Side-chain replacements in a nanobody against a Lentilactobacillus RNA-binding protein

The site on this Lentilactobacillus RNA-binding protein poses a problem of mixed chemistry. Its largely helical surface places lysine and arginine near glutamate, an amide and several nonpolar side chains, so a binder must accommodate both signs of charge while covering hydrophobic surface. All structures and effects on binding described here are computed, and none has been tested by experiment.

Target sequence: MELKGKQRRLLKSKANRMKPIFSVGKNGLSEVWLEEVTNAIEKRELMKINILQNADVSTDDVRNYIEKNSDIMAIQVIGRNLVLFKQAGDPDNRNVSVEVTSI

Starting nanobody: EVQLVESGGGQVETGGSLRLSCQASGSSISDYEMAWFRQRPGKEREFVATISEDGSSTTYGSSVKGRFTISRDNAKSTVYLQMNSLKPEDTAVYYCYANNYLDSSWGQGTQVTVSS

In silico complex, binder last:
Amino acid sequence: MELKGKQRRLLKSKANRMKPIFSVGKNGLSEVWLEEVTNAIEKRELMKINILQNADVSTDDVRNYIEKNSDIMAIQVIGRNLVLFKQAGDPDNRNVSVEVTSI
Amino acid sequence: EVQLVESGGGQVETGGSLRLSCQASGSSISDYEMAWFRQRPGKEREFVATISEDGSSTTYGSSVKGRFTISRDNAKSTVYLQMNSLKPEDTAVYYCYANNYLDSSWGQGTQVTVSS
Repeated sequence: MELKGKQRRLLKSKANRMKPIFSVGKNGLSEVWLEEVTNAIEKRELMKINILQNADVSTDDVRNYIEKNSDIMAIQVIGRNLVLFKQAGDPDNRNVSVEVTSI
Repeated sequence: EVQLVESGGGQVETGGSLRLSCQASGSSISDYEMAWFRQRPGKEREFVATISEDGSSTTYGSSVKGRFTISRDNAKSTVYLQMNSLKPEDTAVYYCYANNYLDSSWGQGTQVTVSS
């Protein structure tokens, strides 16, 4: 899925009001962690995650790992927070993506 | 958990107007982005309008922009959709939707029918 500039700006605007719901900590990145992130974003489509200060990975490392190993898009980096977007596979979970593609 | 009940649907002639209301209960809607979606006969559900938690930002689907206005009154836990210059293609079930990116809720819908 490719997003236009105004669509990305809409997602960033929504994300500005969000709190992080997942963290990356000292144990770093794993397939199990990515599976948890993937399951969560399937229901939410848009979410924010936090990279804890004690993590051995940078925000860029986390972004690259997610984008290399999944179809999840990292649409914004805000300090140690990452804004993630994915259109849900189940049409019944599609709400943010339906709004985004209508503009 | 927030519960949503739509009202204000009905039958109207082309060019007419209707105002839909969505009454929320169970929780305050002040932390929720509120939206209207609709499902036209034989079509997938489509986006109509969204309004941010404090009402400062709105988004409209291209087919309704300029004709429909979303608004909210958080003190009354109510969201509105003012629909002007109605067309037969606006005939649909209109759903209210609340989302705070932790939980979400749908109303049961209200029918709008626009006759020629």

Residues are numbered sequentially along each chain, without an antibody numbering scheme. In the starting model, binder Glu33 forms salt bridges with target Lys14 and Arg17, and binder Glu53 also pairs with Arg17. The binder's framework residues Phe37 and Phe47 together cover target Asn95, Val98, Glu99 and Ser102. Each trial modifies the current lead, which is initially this design.

1. Y97R replaces a CDR3 tyrosine that packs against target Asn95 and hydrogen-bonds to it. Predicted binding deteriorates sharply versus the current lead. The variant has no reliable modelled pose, so its contacts are unknown. Losing the ring and its hydrogen bond may be the cost in this setting.

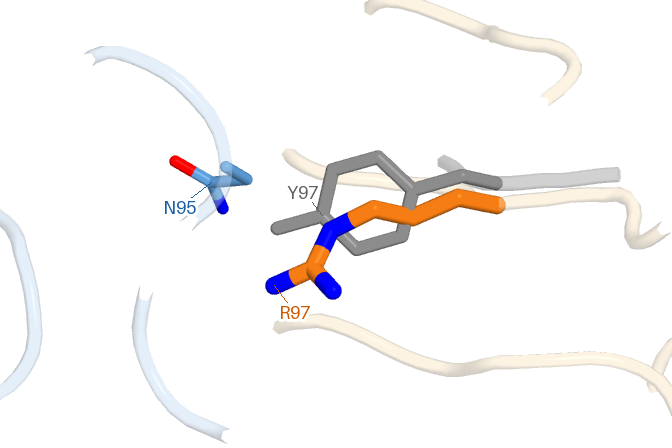
Y97R beside target Asn95, with the old side chain gray, the new one orange and target residues blue. These views use one predicted model apiece and draw its polar contacts as dashes; the description keeps to bonds found in a majority of the models.

2. E33P, S52Y and N99R alter CDR1, CDR2 and CDR3, respectively. Glu33 pairs with target Lys14 and Arg17, Ser52 makes no persistent contact, and Asn99 grazes target Asn95 and Val96. Relative to the current lead, predicted binding falls steeply, and no dependable complex emerges. Proline cannot form the salt bridges of Glu33, a plausible cause, although the replacements cannot be judged separately.

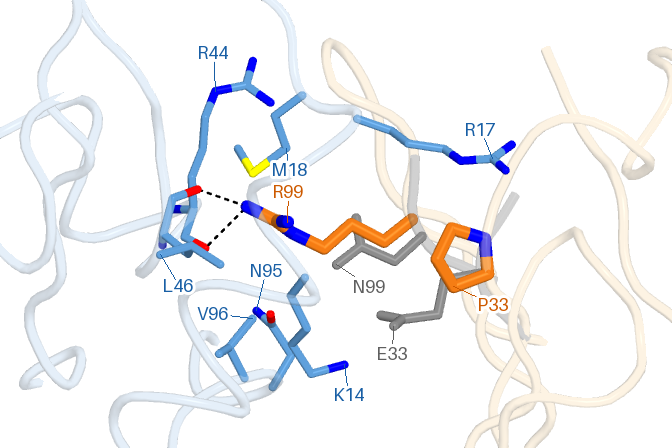
N99R and E33P, with target residues including Lys14, Arg17, Asn95 and Val96.

3. S28T, N99Q and Y101D replace a CDR1 serine with no lasting contact, the marginal Asn99, and a CDR3 tyrosine resting on target Met18. The predicted interaction is far weaker than that of the current lead, and the binder's placement is uncertain. Aspartate is a poor partner for methionine, but the longer amide at position 99 could also contribute.

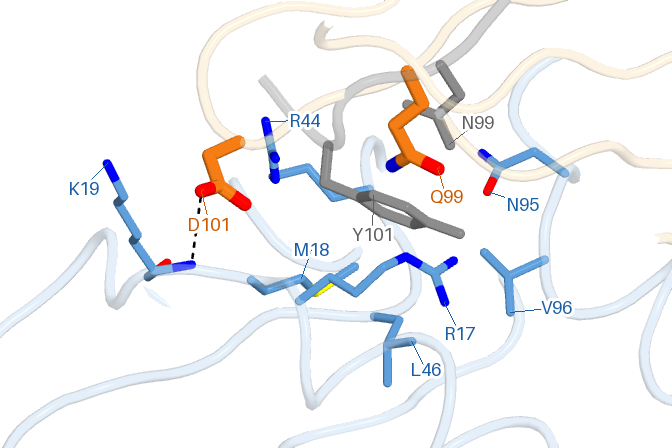
Y101D and N99Q, with target residues including Met18, Arg44, Asn95 and Val96.

4. N99W puts a bulky indole where the binder's asparagine only brushes target Asn95 and Val96. This binder is expected to bind much less tightly than the current lead. No trustworthy pose is obtained. A lightly contacting residue does not necessarily border an empty pocket, and tryptophan may crowd the interface or distort CDR3.

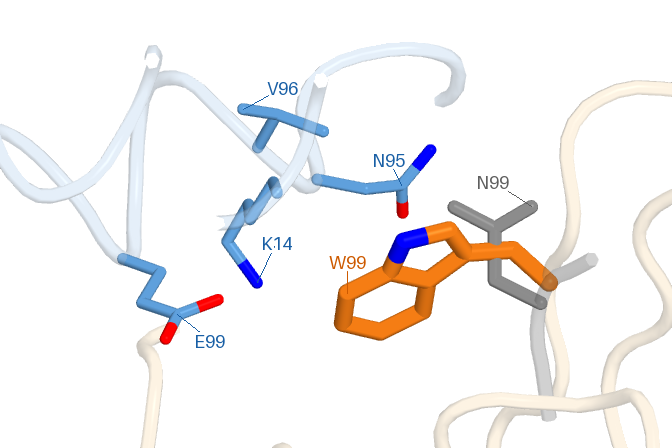
N99W near target Lys14, Asn95, Val96 and Glu99.

5. Y97F, Y101T and L102Y all lie in CDR3, where the original residues respectively engage target Asn95, rest on Met18, and skim Ile21 and Arg44. Predicted binding holds about steady, and the current lead is retained. Phe97 keeps the packing on Asn95 without the hydrogen bond. Thr101 leaves Met18, packs against target Lys19 and Ile21, and hydrogen-bonds to the Lys19 backbone, while Tyr102 also rests on Ile21. The backbone at binder positions 100 to 102 now hydrogen-bonds to Arg44. These gains and losses may roughly cancel.

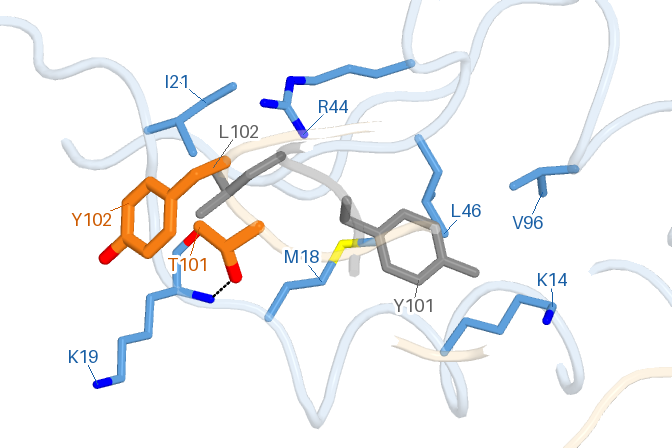
Y101T and L102Y, with target residues including Met18, Lys19, Ile21 and Arg44.

6. E33F, T59Q and Y97K replace the glutamate paired with target Lys14 and Arg17, a CDR2 threonine at the fringe of target Leu10, Glu99 and Ile103, and the tyrosine on target Asn95. Relative to the current lead, predicted binding deteriorates severely, leaving the docking arrangement unresolved. Removing an acid and adding a lysine probably suits this partly basic surface poorly, though no single replacement can be blamed.

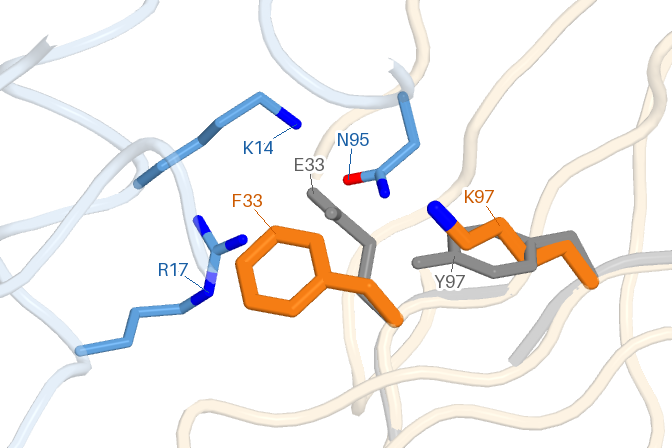
E33F and Y97K laid onto the earlier design's pose, with target Lys14, Arg17 and Asn95.

7. N99Y introduces a phenolic ring at the CDR3 position that lightly touches target Asn95 and Val96. The modelled interaction is weaker than that of the current lead. Tyr99 nevertheless packs against target Met18 and Val96, and the backbone of binder Tyr101 gains a hydrogen bond to target Arg44. The contacts do not explain the decline, although, as with tryptophan, accommodating the ring may strain the loop.

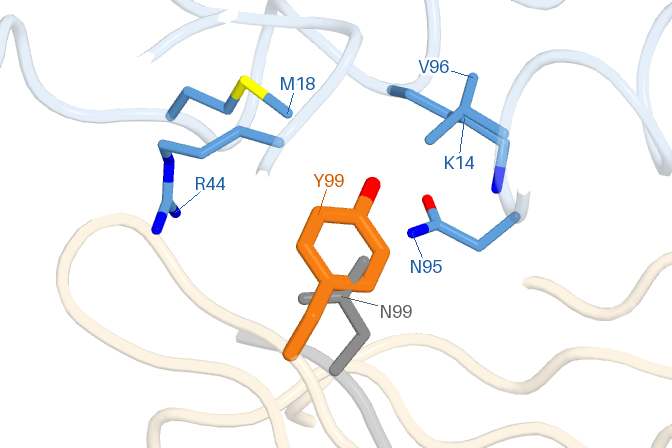
N99Y, with target residues including Met18, Arg44, Asn95 and Val96.

8. T50Y replaces a CDR2 threonine that packs against target Glu99 and hydrogen-bonds to it. The variant is predicted to bind far less tightly than the current lead and cannot be placed with confidence. Tyrosine retains a hydroxyl but holds it much farther from the backbone, so it probably overshoots a partner that threonine reaches comfortably.

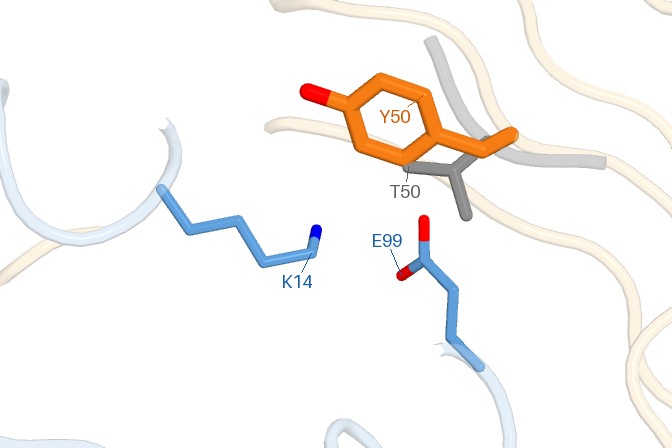
T50Y beside target Lys14 and Glu99.

9. S52E, Y97R and Y101F replace a serine without a stable contact and the tyrosines lying on target Asn95 and Met18. Predicted binding improves, and this variant becomes the current lead. Glu52 packs against target Arg17 and forms a salt bridge with it, while Arg97 packs on Asn95. Phe101 covers target Lys14, Arg17 and Met18, and its backbone hydrogen-bonds to target Arg44. Binder Ser62 also gains a backbone-to-backbone hydrogen bond with target Ser102. Added charge pairing and broader ring packing are plausible reasons, but credit cannot be divided here. Y97R, so costly alone, evidently behaves differently in this company.

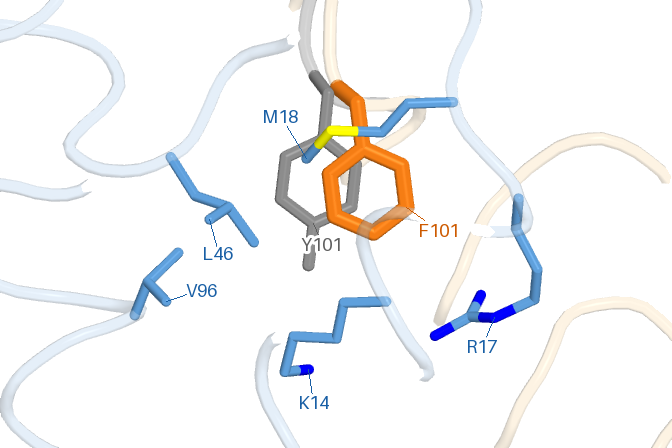
Y101F, with target residues including Lys14, Arg17 and Met18.

10. L102I moves the side-chain branch point of a CDR3 residue whose backbone hydrogen-bonds to target Arg44 in the current lead. Predicted binding improves, and the replacement is carried forward. Ile102 keeps that bond, while binder Trp106 loses its packing on target Asn95. The contacts offer no explanation for the gain; branching closer to the backbone might steady the loop.

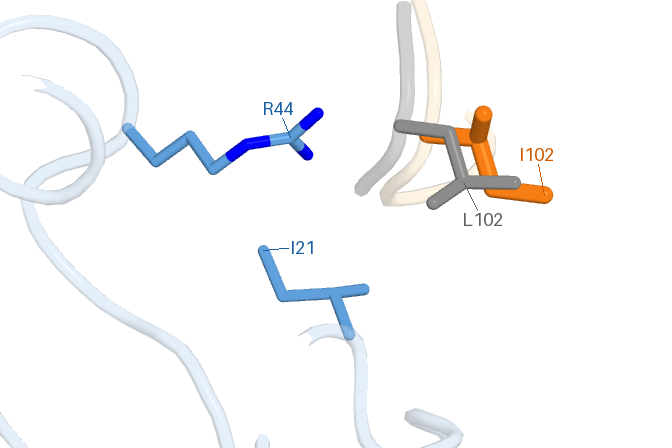
L102I near target Ile21 and Arg44.

11. S56G, T59R and N99W replace Ser56 in CDR2 and Asn99, neither consistently touching the target in the current lead, and Thr59, which grazes target Leu10, Glu99 and Ile103. The predicted interaction is much weaker than that of the current lead. Arg59 packs on Leu10 and forms a salt bridge with Glu99, Trp99 meets target Val96, and binder Phe101 reaches target Lys19; Gly56 remains out of contact. However, binder Arg45 loses hydrogen bonds to target Asn95 and the Asp92 backbone, and the bond from binder Ser62 to target Ser102 disappears. The new contacts may come at the expense of the framework's fit.

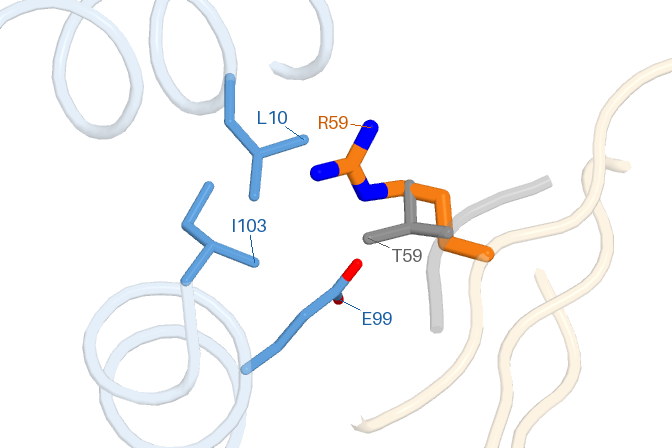
T59R, with target Leu10, Glu99 and Ile103.

12. T59R, N99W and S104A change the peripheral Thr59 and two CDR3 residues, Asn99 and Ser104, that lack regular target contacts. This binder is expected to bind far less tightly than the current lead, and no credible pose results. Tryptophan at position 99 is suspect, given its effect in trial 4, but the other replacements are not cleared.

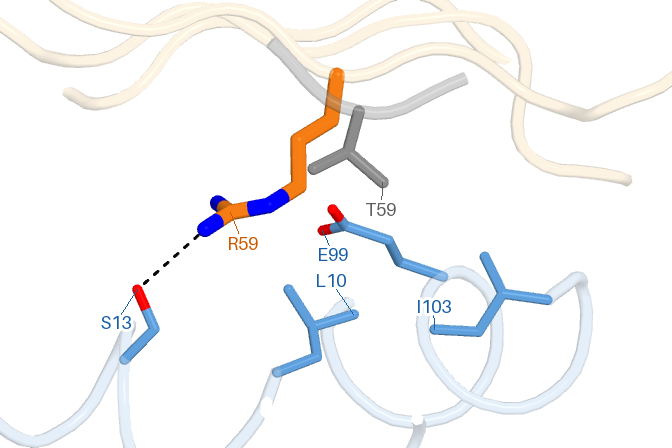
T59R, with target Leu10, Ser13, Glu99 and Ile103.

13. N99W is now made alone in the current lead, whose Asn99 stays largely clear of the target. Predicted binding deteriorates sharply, again without a well-defined complex. This replacement is thus sufficient for a large loss and could account for trials 11 and 12, leaving the effect of T59R open. Asparagine may matter through its small size or by shaping the loop.

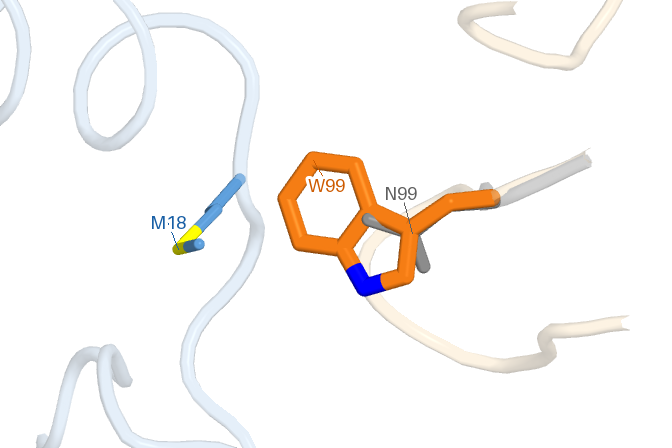
N99W laid onto the earlier design's pose, with target Met18.

14. E52M, R97I and F101I substitute aliphatic side chains for the glutamate paired with target Arg17, the arginine on target Asn95, and the ring across target Lys14, Arg17 and Met18. Relative to the current lead, predicted binding drops steeply, and the binder's orientation is undetermined. Hydrophobicity alone probably cannot replace a salt bridge and a flat aromatic face, though the individual costs are unknown.

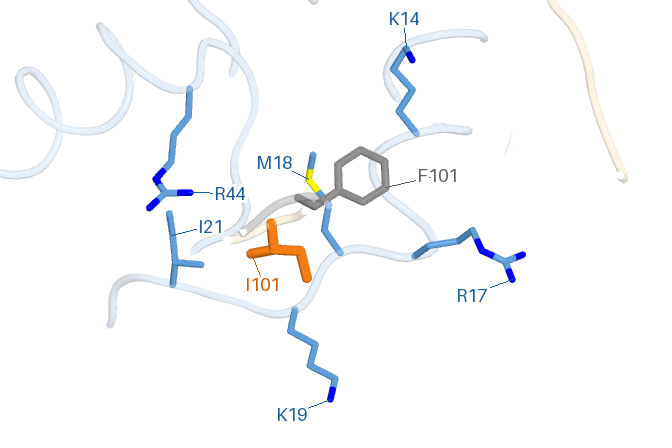
F101I, with target residues including Lys14, Arg17, Met18 and Arg44.

15. R97Y restores the original tyrosine where arginine packs against target Asn95. The modelled interaction is weaker than that of the current lead. Tyr97 packs on Asn95 and recovers its hydrogen bond, but binder Arg45 loses its bonds to target Asp92 and Asn95, as does binder Ser62 to target Ser102. Arginine is therefore favored in this background, in contrast to trial 1, perhaps because it lets the framework seat better once the other replacements are present.

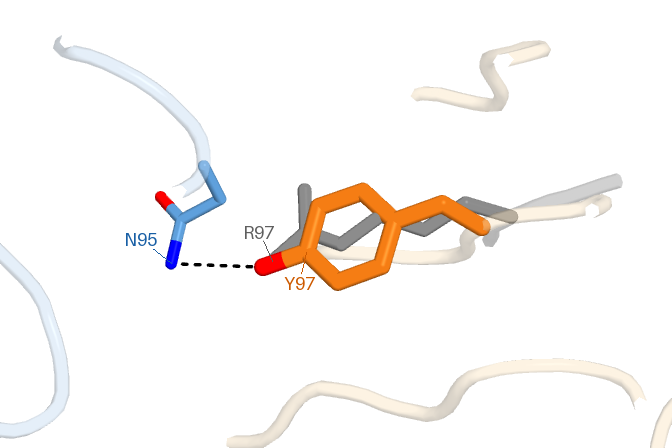
R97Y beside target Asn95.

16. E33W, E52S and I102D remove the glutamates at positions 33 and 52, which both pair with target Arg17, and the isoleucine whose backbone bonds to target Arg44. The variant is predicted to bind much less tightly than the current lead and yields no reliable pose. Dismantling the acidic cluster facing target Lys14 and Arg17 is a likely cause, although the bulky tryptophan or the new aspartate may share responsibility.

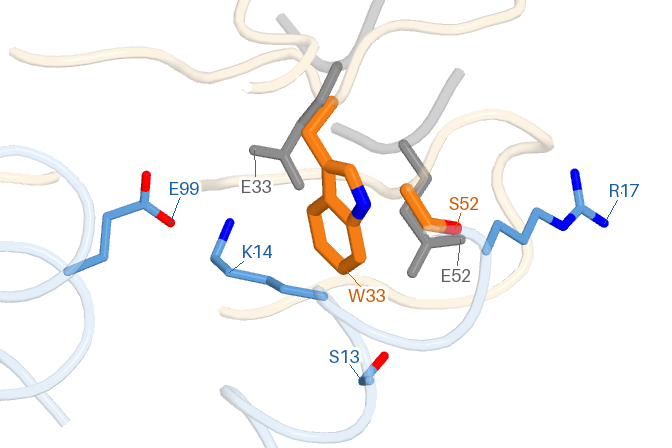
E33W and E52S, with target Ser13, Lys14, Arg17 and Glu99.

The best design overall is that of trial 10, carrying S52E, Y97R, Y101F and L102I. Its interface is modelled with confidence, and its predicted binding is far better than that of the starting nanobody.

Final nanobody: EVQLVESGGGQVETGGSLRLSCQASGSSISDYEMAWFRQRPGKEREFVATIEEDGSSTTYGSSVKGRFTISRDNAKSTVYLQMNSLKPEDTAVYYCRANNFIDSSWGQGTQVTVSS

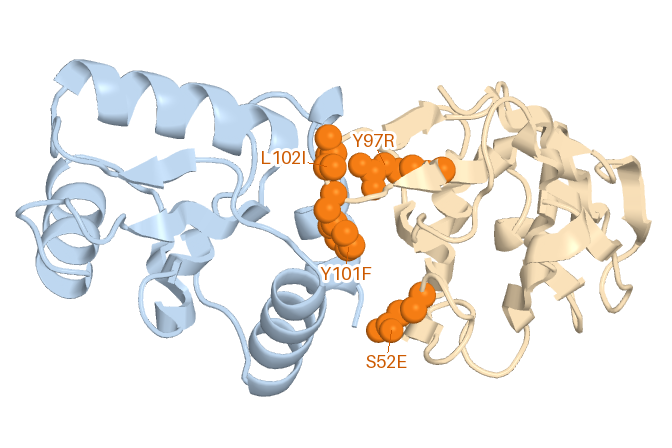
The final complex, with the target pale blue, the binder pale orange and side chains that differ from the start shown as orange spheres.

The predictions favor acidic side chains at binder positions 33, 52 and 53, facing target Arg17 and, for Glu33, Lys14, even though Glu33 lies near the like charge of target Glu99. They also favor Phe101 across target Lys14, Arg17 and Met18, followed by isoleucine at position 102, with the backbone of both bonding to target Arg44. The support for Glu52 and Phe101 comes from combined replacements, and that for Glu33 and Glu53 is likewise indirect.

On the target's C-terminal stretch, the favored arrangement has a short hydroxyl side chain at binder position 50 for target Glu99, and Phe47 over target Val98, Glu99 and Ser102. Binder Phe37, Arg45 and Arg97 gather around target Asn95, with arginine at 97 preferred only alongside the other retained replacements. The predictions disfavor large rings at binder positions 50 and 99, combinations that remove Glu33, and new contacts that displace the framework hydrogen bonds of Arg45 and Ser62.